# Fitting a minibinder to a STAS/SEC14 domain-containing protein

A glutamate sits on a helix of our target, a bacterial STAS/SEC14 domain-containing protein, surrounded by binder side chains. To one side lie more charged residues; to the other, a nonpolar patch and the tail of the chain. The structures here are computed rather than measured, so every effect on binding is a prediction.

The target: METSSSQSSTEQILSAVSHLSLPELEQVFDRVLALQARRKAEHLSVAESALLMRINQGLPPELLRRVATLRAKREDESLSDTEYEELTRLTDRTEELHAERMTALVELAQLRGVSLPALMDHLGIRFPDNV

The starting binder: SRREKFLGRVREIIEVMAKAGISPDDIRKAVDYYAYQTNGGDFLRNPEFLEEFRYNRRRYIEYFSKKYSQ

The binder has 70 residues, so any residue we number above 70 belongs to the target, including that glutamate, Glu95. Binder helix 1 runs along the target from Thr88 to Gln110, while helix 2 reaches from the tail across to Arg71 and Arg74. Each round makes one change to the incumbent, the best design so far.

## 1. Y36M

Is Y36M tolerated without loss of predicted affinity? Yes, and it even improves. Tyr36, on binder helix 2, only grazes Pro128 and Val131 in the target's tail. Methionine packs against both, and the binder's Phe53 also gains contact with Val131. A flexible, nonpolar chain probably follows this surface better than a rigid ring. Met36 joins the incumbent.

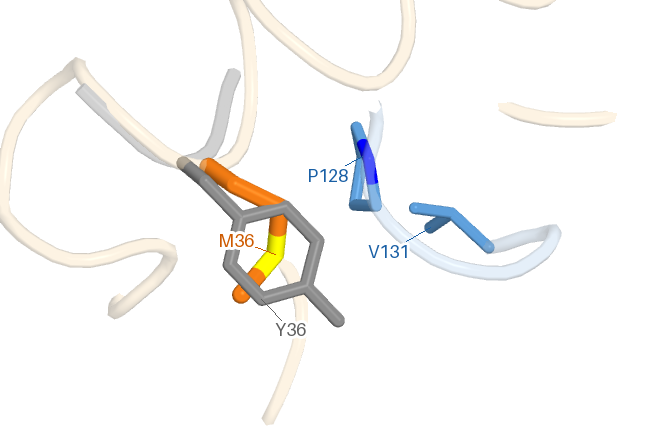
Y36M beside the target's Pro128 and Val131, with the old side chain gray, the new one orange and target residues blue. These views use one predicted model apiece and draw its polar contacts as dashes; some don't hold up in repeat predictions, and the text doesn't count them.

## 2. R9K

Will the target be bound less tightly after R9K? Yes, much less tightly, by prediction. Arg9, on helix 1, forms salt bridges with the target's Asp92 and Glu95 and lies against Glu95 and Glu96. Lysine keeps the charge but merely brushes Glu96. Arginine's longer reach and broad guanidinium group seem necessary to span these acids.

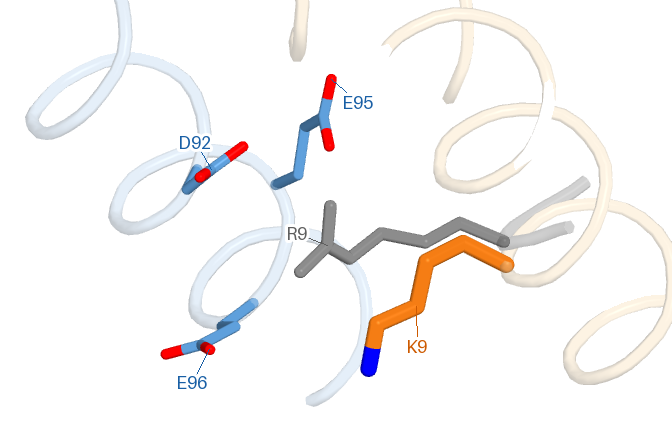
R9K with the target's Asp92, Glu95 and Glu96.

## 3. M36F

Does M36F leave binding unchanged? No, predicted binding goes down. Phenylalanine gives up methionine's packing on the target's Val131 and hardly reaches Pro128. Both aromatic residues have now made poor contact here, which suggests a problem with the ring itself and not just tyrosine's hydroxyl.

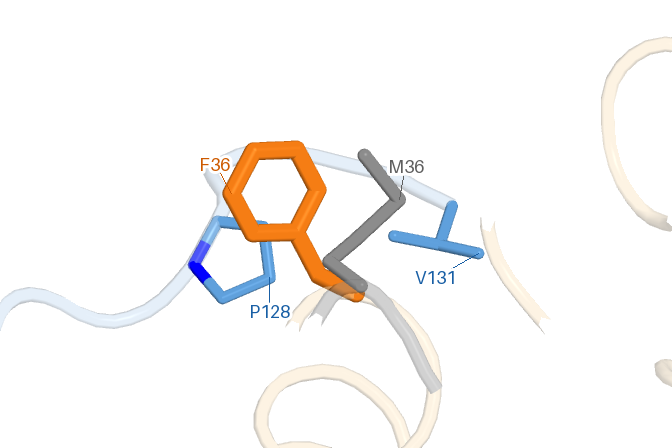
M36F with the target's Pro128 and Val131.

## 4. A20G

Can the binder take A20G without losing affinity? No, the predicted loss is large. Ala20, late in helix 1, rests against the target's Gln110. Glycine replaces that packing with a backbone hydrogen bond, and the binder's Met36 loses Val131. Removing the methyl group probably costs both surface contact and helix stability.

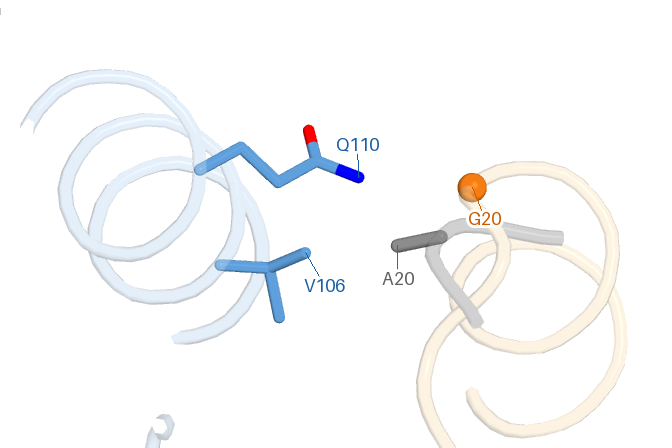
A20G with the target's Val106 and Gln110.

## 5. G41E

Will the grip be looser after G41E? No, it is predicted to be tighter. Gly41, on helix 2, has no lasting target contact, whereas glutamate forms a salt bridge with the target's Arg71. That pairing plausibly outweighs the nearby like charge of the target's Glu75.

Elsewhere, the binder's Met17 gains packing on Leu116 and Asn39 a hydrogen bond to Glu95, though Arg45 comes close to the similarly charged Arg74. Hydrogen bonds from Gln37 to His98 and from Arg54 to Val131 disappear. Glu41 is carried forward alongside Met36.

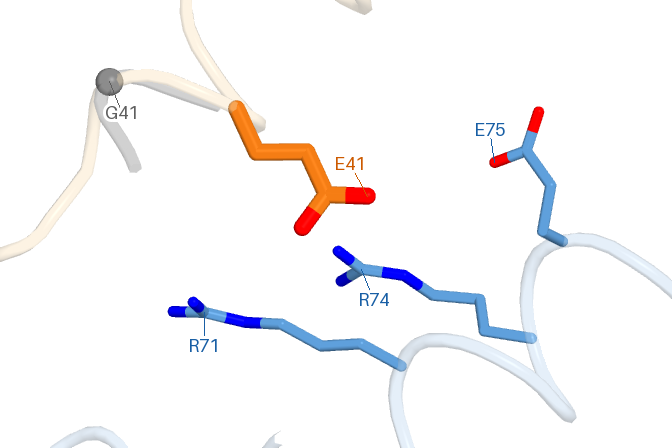
G41E with the target's Arg71, Arg74 and Glu75.

## 6. R54F

Does R54F leave binding as it is? No, modeled binding falls sharply. Arg54, on helix 3, only skims the target's Val131, and phenylalanine finds no stable contact. The binder's Tyr33 gains packing on Arg126 and Pro128 but loses its hydrogen bond to Arg101. Phe53 loses Val131, and Arg45 its salt bridge with Glu75. These wider shifts may explain more than the faint contact at position 54 does.

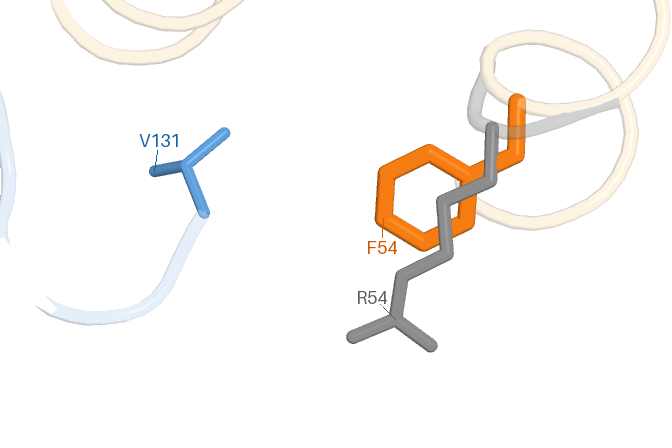
R54F with the target's Val131.

## 7. K29A

Is K29A tolerated with affinity intact? No, predicted affinity drops a long way. Lys29, on helix 2, lies against the target's Phe127. Alanine still touches Phe127 and adds Pro117, so the contacts do not explain the loss. Lysine's long chain or its charge may contribute something a methyl group cannot.

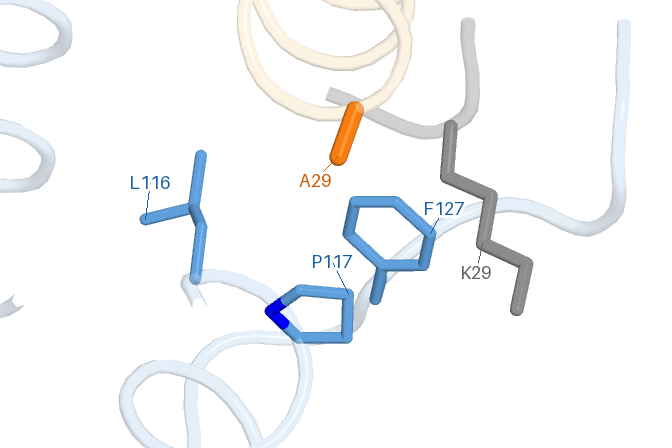
K29A with the target's Leu116, Pro117 and Phe127.

## 8. A20Q

Will the target be held less tightly after A20Q? Yes, less tightly in the prediction. In this incumbent, Ala20 sits only lightly against the target's Val106 and Gln110. Glutamine packs on Gln110 and hydrogen-bonds to it, but Arg2, at the other end of helix 1, loses Thr88. Perhaps the larger residue nudges the helix. With glycine also losing, alanine looks like the better fit.

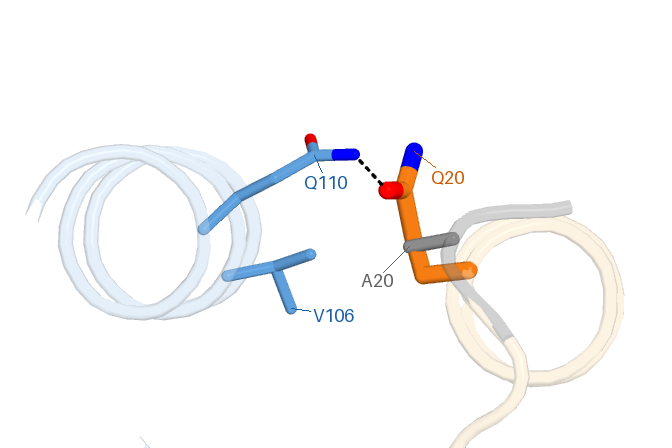
A20Q with the target's Val106 and Gln110.

## 9. E41I

Is binding unchanged by E41I? No, it is predicted to weaken. Isoleucine removes the like charge beside the target's Glu75, but also the salt bridge with Arg71, and makes no steady contact itself. Other contacts trade places: the binder's Gln37 regains its hydrogen bond to His98, for example, while Arg57 loses one to Val131. Since glutamate beats both glycine and isoleucine, its charge is the likely advantage.

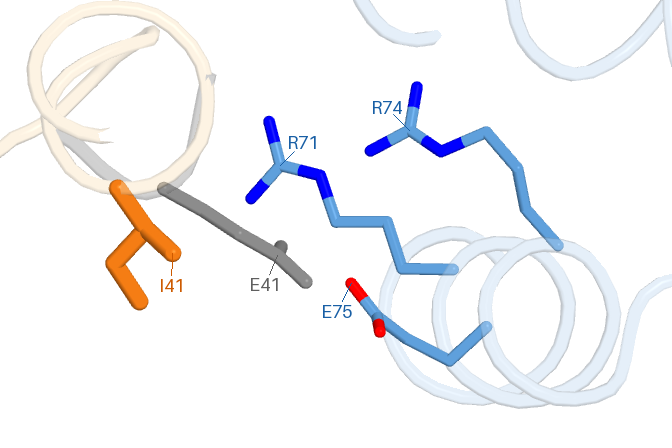
E41I with the target's Arg71, Arg74 and Glu75.

## 10. I13A

Does affinity survive I13A? No, the predicted outcome is far worse. Ile13, in the middle of helix 1, packs on the target's Ala99. With alanine, the binder cannot be placed on the target with confidence, so we have no new contacts to read. A small target residue probably needs a bulky partner to fill the space above it.

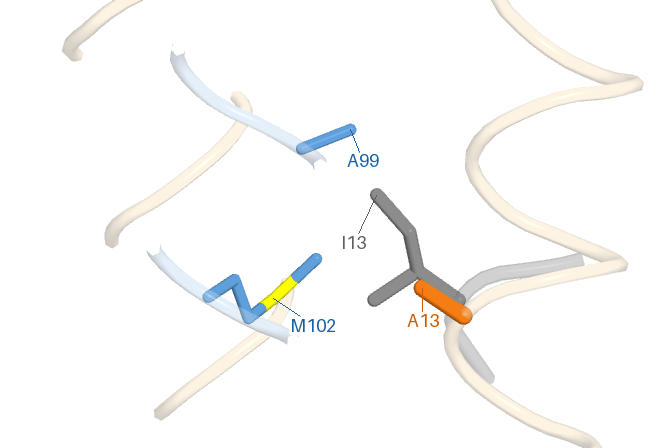
I13A with the target's Ala99 and Met102.

## 11. R28K

Will binding be weaker after R28K? No, it is computed to be stronger. Arg28, on helix 2, hydrogen-bonds to the target's Asn130 in the starting design but has no persistent partner in the incumbent. Lysine hydrogen-bonds to the backbone of Val131, which its shorter chain may reach more comfortably. The same swap is costly at position 9, so the surroundings evidently decide. Lys28 joins Met36 and Glu41.

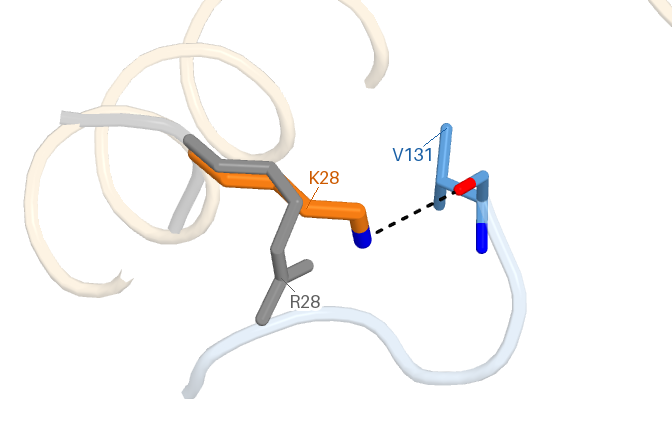
R28K with the target's Val131.

## 12. T38Y

Does T38Y leave binding where it stands? No, predicted binding declines. Thr38, on helix 2, packs on the target's Glu95 and His98, and its backbone hydrogen-bonds to Arg71. Tyrosine keeps all this, and the binder's Tyr34 gains Met102. However, Glu41 loses its salt bridge with Arg71, and Arg45 its packing on Arg74. The added bulk seems to disturb its neighbors.

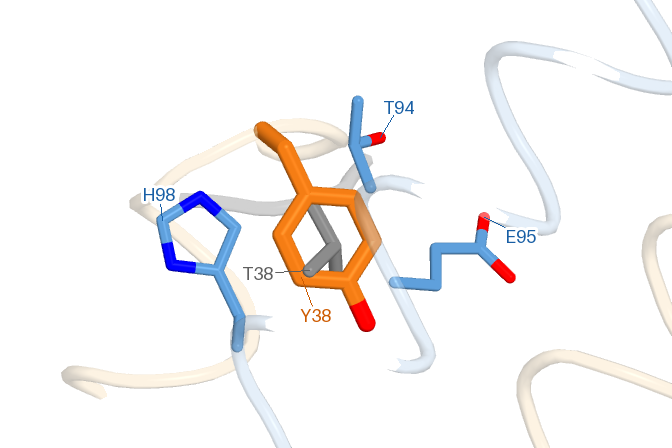
T38Y with the target's Thr94, Glu95 and His98.

## 13. M17V

Is M17V accepted at no cost in affinity? No, the predicted cost is heavy. Met17, on helix 1, reaches into the target's nonpolar patch at Met102 and Leu116. Valine makes only glancing contact with Val106 and Leu116. New packing by the binder's Ala30 on Met102 and Tyr34 on Glu95 does not compensate. Valine is nonpolar, but apparently too short.

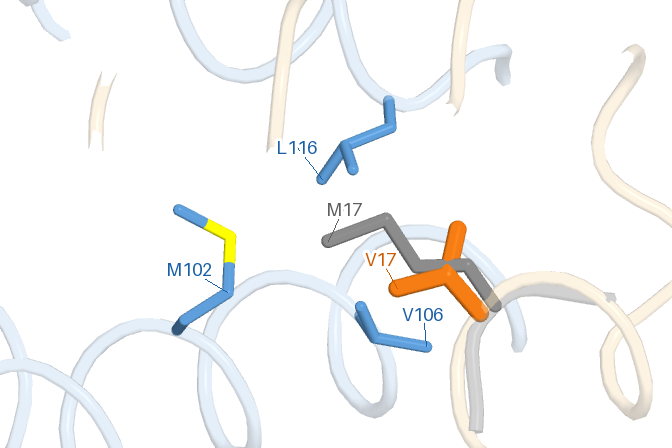
M17V with the target's Met102, Val106 and Leu116.

## 14. T38L

Will the target be bound less firmly after T38L? Yes, far less firmly in the model. Leucine keeps threonine's contacts and adds the target's Thr94, while the binder's Tyr33 picks up Pro128. Yet Met17 and Ile22 both lose Leu116, and Asn39 loses its hydrogen bond to Glu95. As with tyrosine, a larger residue here seems to unsettle contacts elsewhere.

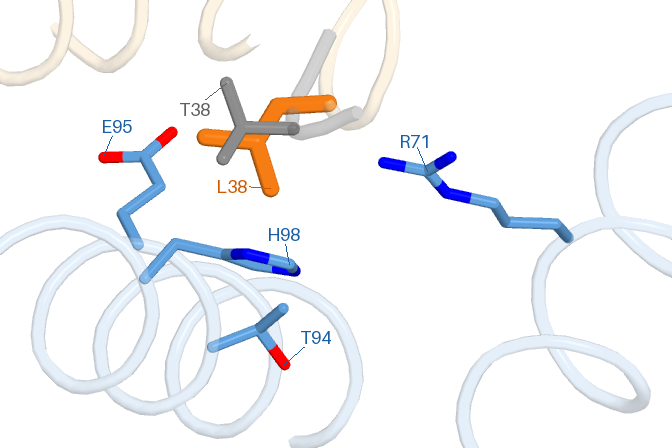
T38L with the target's Arg71, Thr94, Glu95 and His98.

## 15. M17K

Does M17K leave binding unaffected? No, the prediction is much poorer. Methionine's packing on the target's Met102 and Leu116 gives way to a complex with no reliable arrangement. Lysine has the length that valine lacks, but would bring a charge into a nonpolar patch. Together, the two changes suggest that position 17 needs both reach and hydrophobicity.

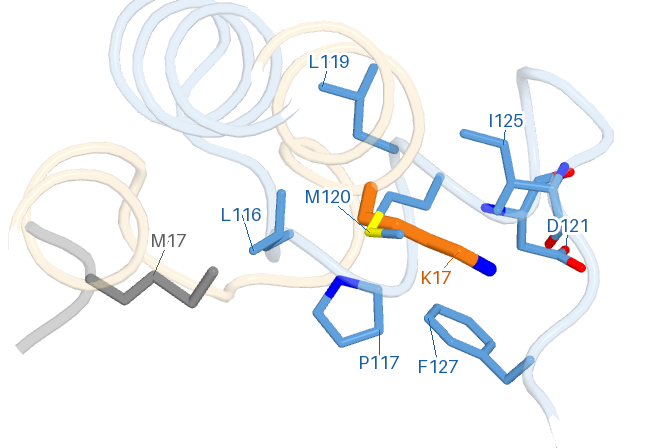
M17K laid onto the earlier design's pose, with the target's Leu116, Pro117, Leu119, Met120, Asp121, Ile125 and Phe127.

## 16. N39A

Is N39A tolerated without loss of affinity? Yes, predicted affinity is about the same. Asn39, on helix 2, hydrogen-bonds to the target's Glu95, and alanine makes no regular contact. Meanwhile, the binder's Ala30 gains Leu116 and Tyr34 gains Met102. Either that packing compensates, or the bond adds little to a glutamate with other partners. The incumbent keeps Asn39.

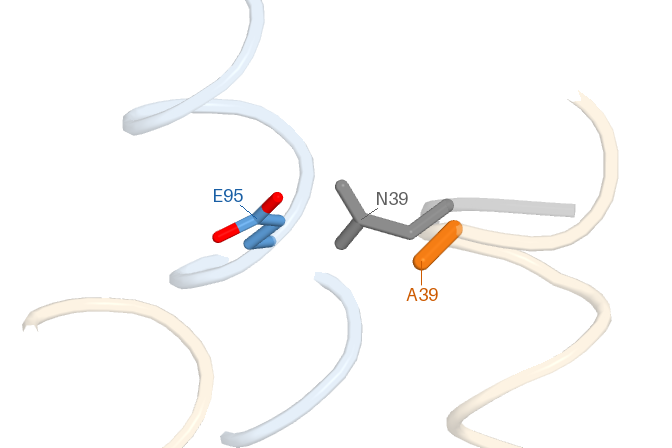
N39A with the target's Glu95.

## 17. A20G

Will the present incumbent bind less tightly after A20G? Yes, the prediction is again much weaker. Alanine's packing on the target's Gln110 dwindles to a faint touch, this time without a backbone hydrogen bond. The binder's Glu41 is no longer close to Glu75, but that brings no rescue. The repeat strengthens the case for alanine's methyl group.

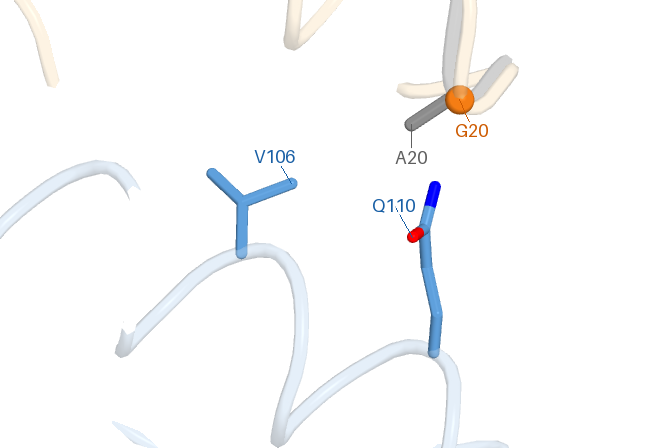
A20G with the target's Val106 and Gln110.

## 18. R54E

Does R54E leave binding unchanged? No, computed binding goes down. Arg54 now packs on the target's Val131, whereas glutamate makes no lasting contact. Although the binder's Tyr34 gains Glu95, the hold on the tail loosens: Asp32 loses Val131, Met36 loses Pro128, and Arg57 loses its hydrogen bond to Val131. Since phenylalanine also loses, a positive charge may suit this spot, where the modeled target chain ends.

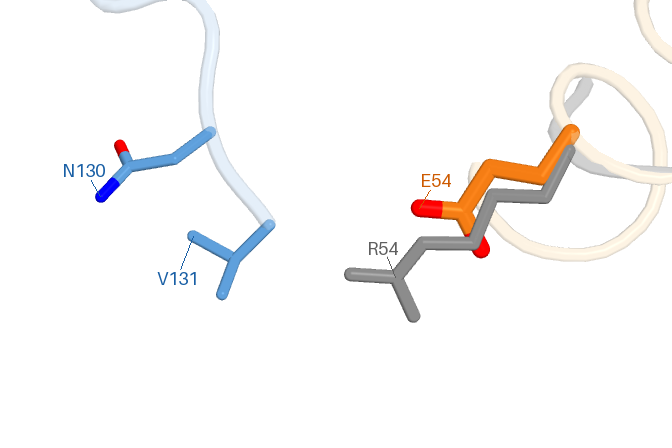
R54E with the target's Asn130 and Val131.

## What this target wants

The best design overall is the incumbent from round 11, carrying Y36M+G41E+R28K. It is predicted to bind far better than the starting design, with a confidently modeled interface.

Its sequence: SRREKFLGRVREIIEVMAKAGISPDDIKKAVDYYAMQTNGEDFLRNPEFLEEFRYNRRRYIEYFSKKYSQ

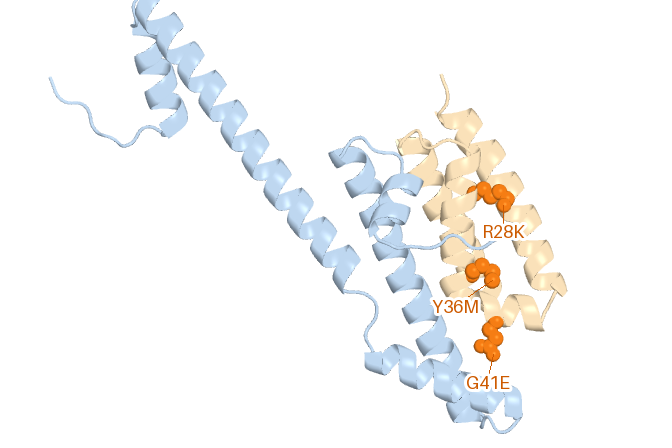
The final complex, with the target pale blue, the binder pale orange and the side chains that differ from the start shown as orange spheres.

On binder helix 1, the predictions favor arginine at position 9 for the target's Asp92 and Glu95. They favor a bulky nonpolar residue at 13 over Ala99, a long uncharged one at 17 against Met102 and Leu116, and alanine at 20 beside Gln110.

On helix 2, they favor a compact threonine at 38 and a glutamate at 41 facing the target's Arg71 and Arg74, while Asn39 appears dispensable. The binder's Tyr33 and Tyr34 cover the middle of the site, though neither is varied here. For the target's tail, the predictions favor flexible side chains: lysine at 28 and 29, methionine at 36 and, on helix 3, arginine at 54.

They argue against lysine at 9 or 17, shortening 13, 17 or 29, glycine or glutamine at 20, rings at 36, added bulk at 38, and trading away the charge at 41 or 54. A new contact appears to help most when the rest of the interface can stay in place.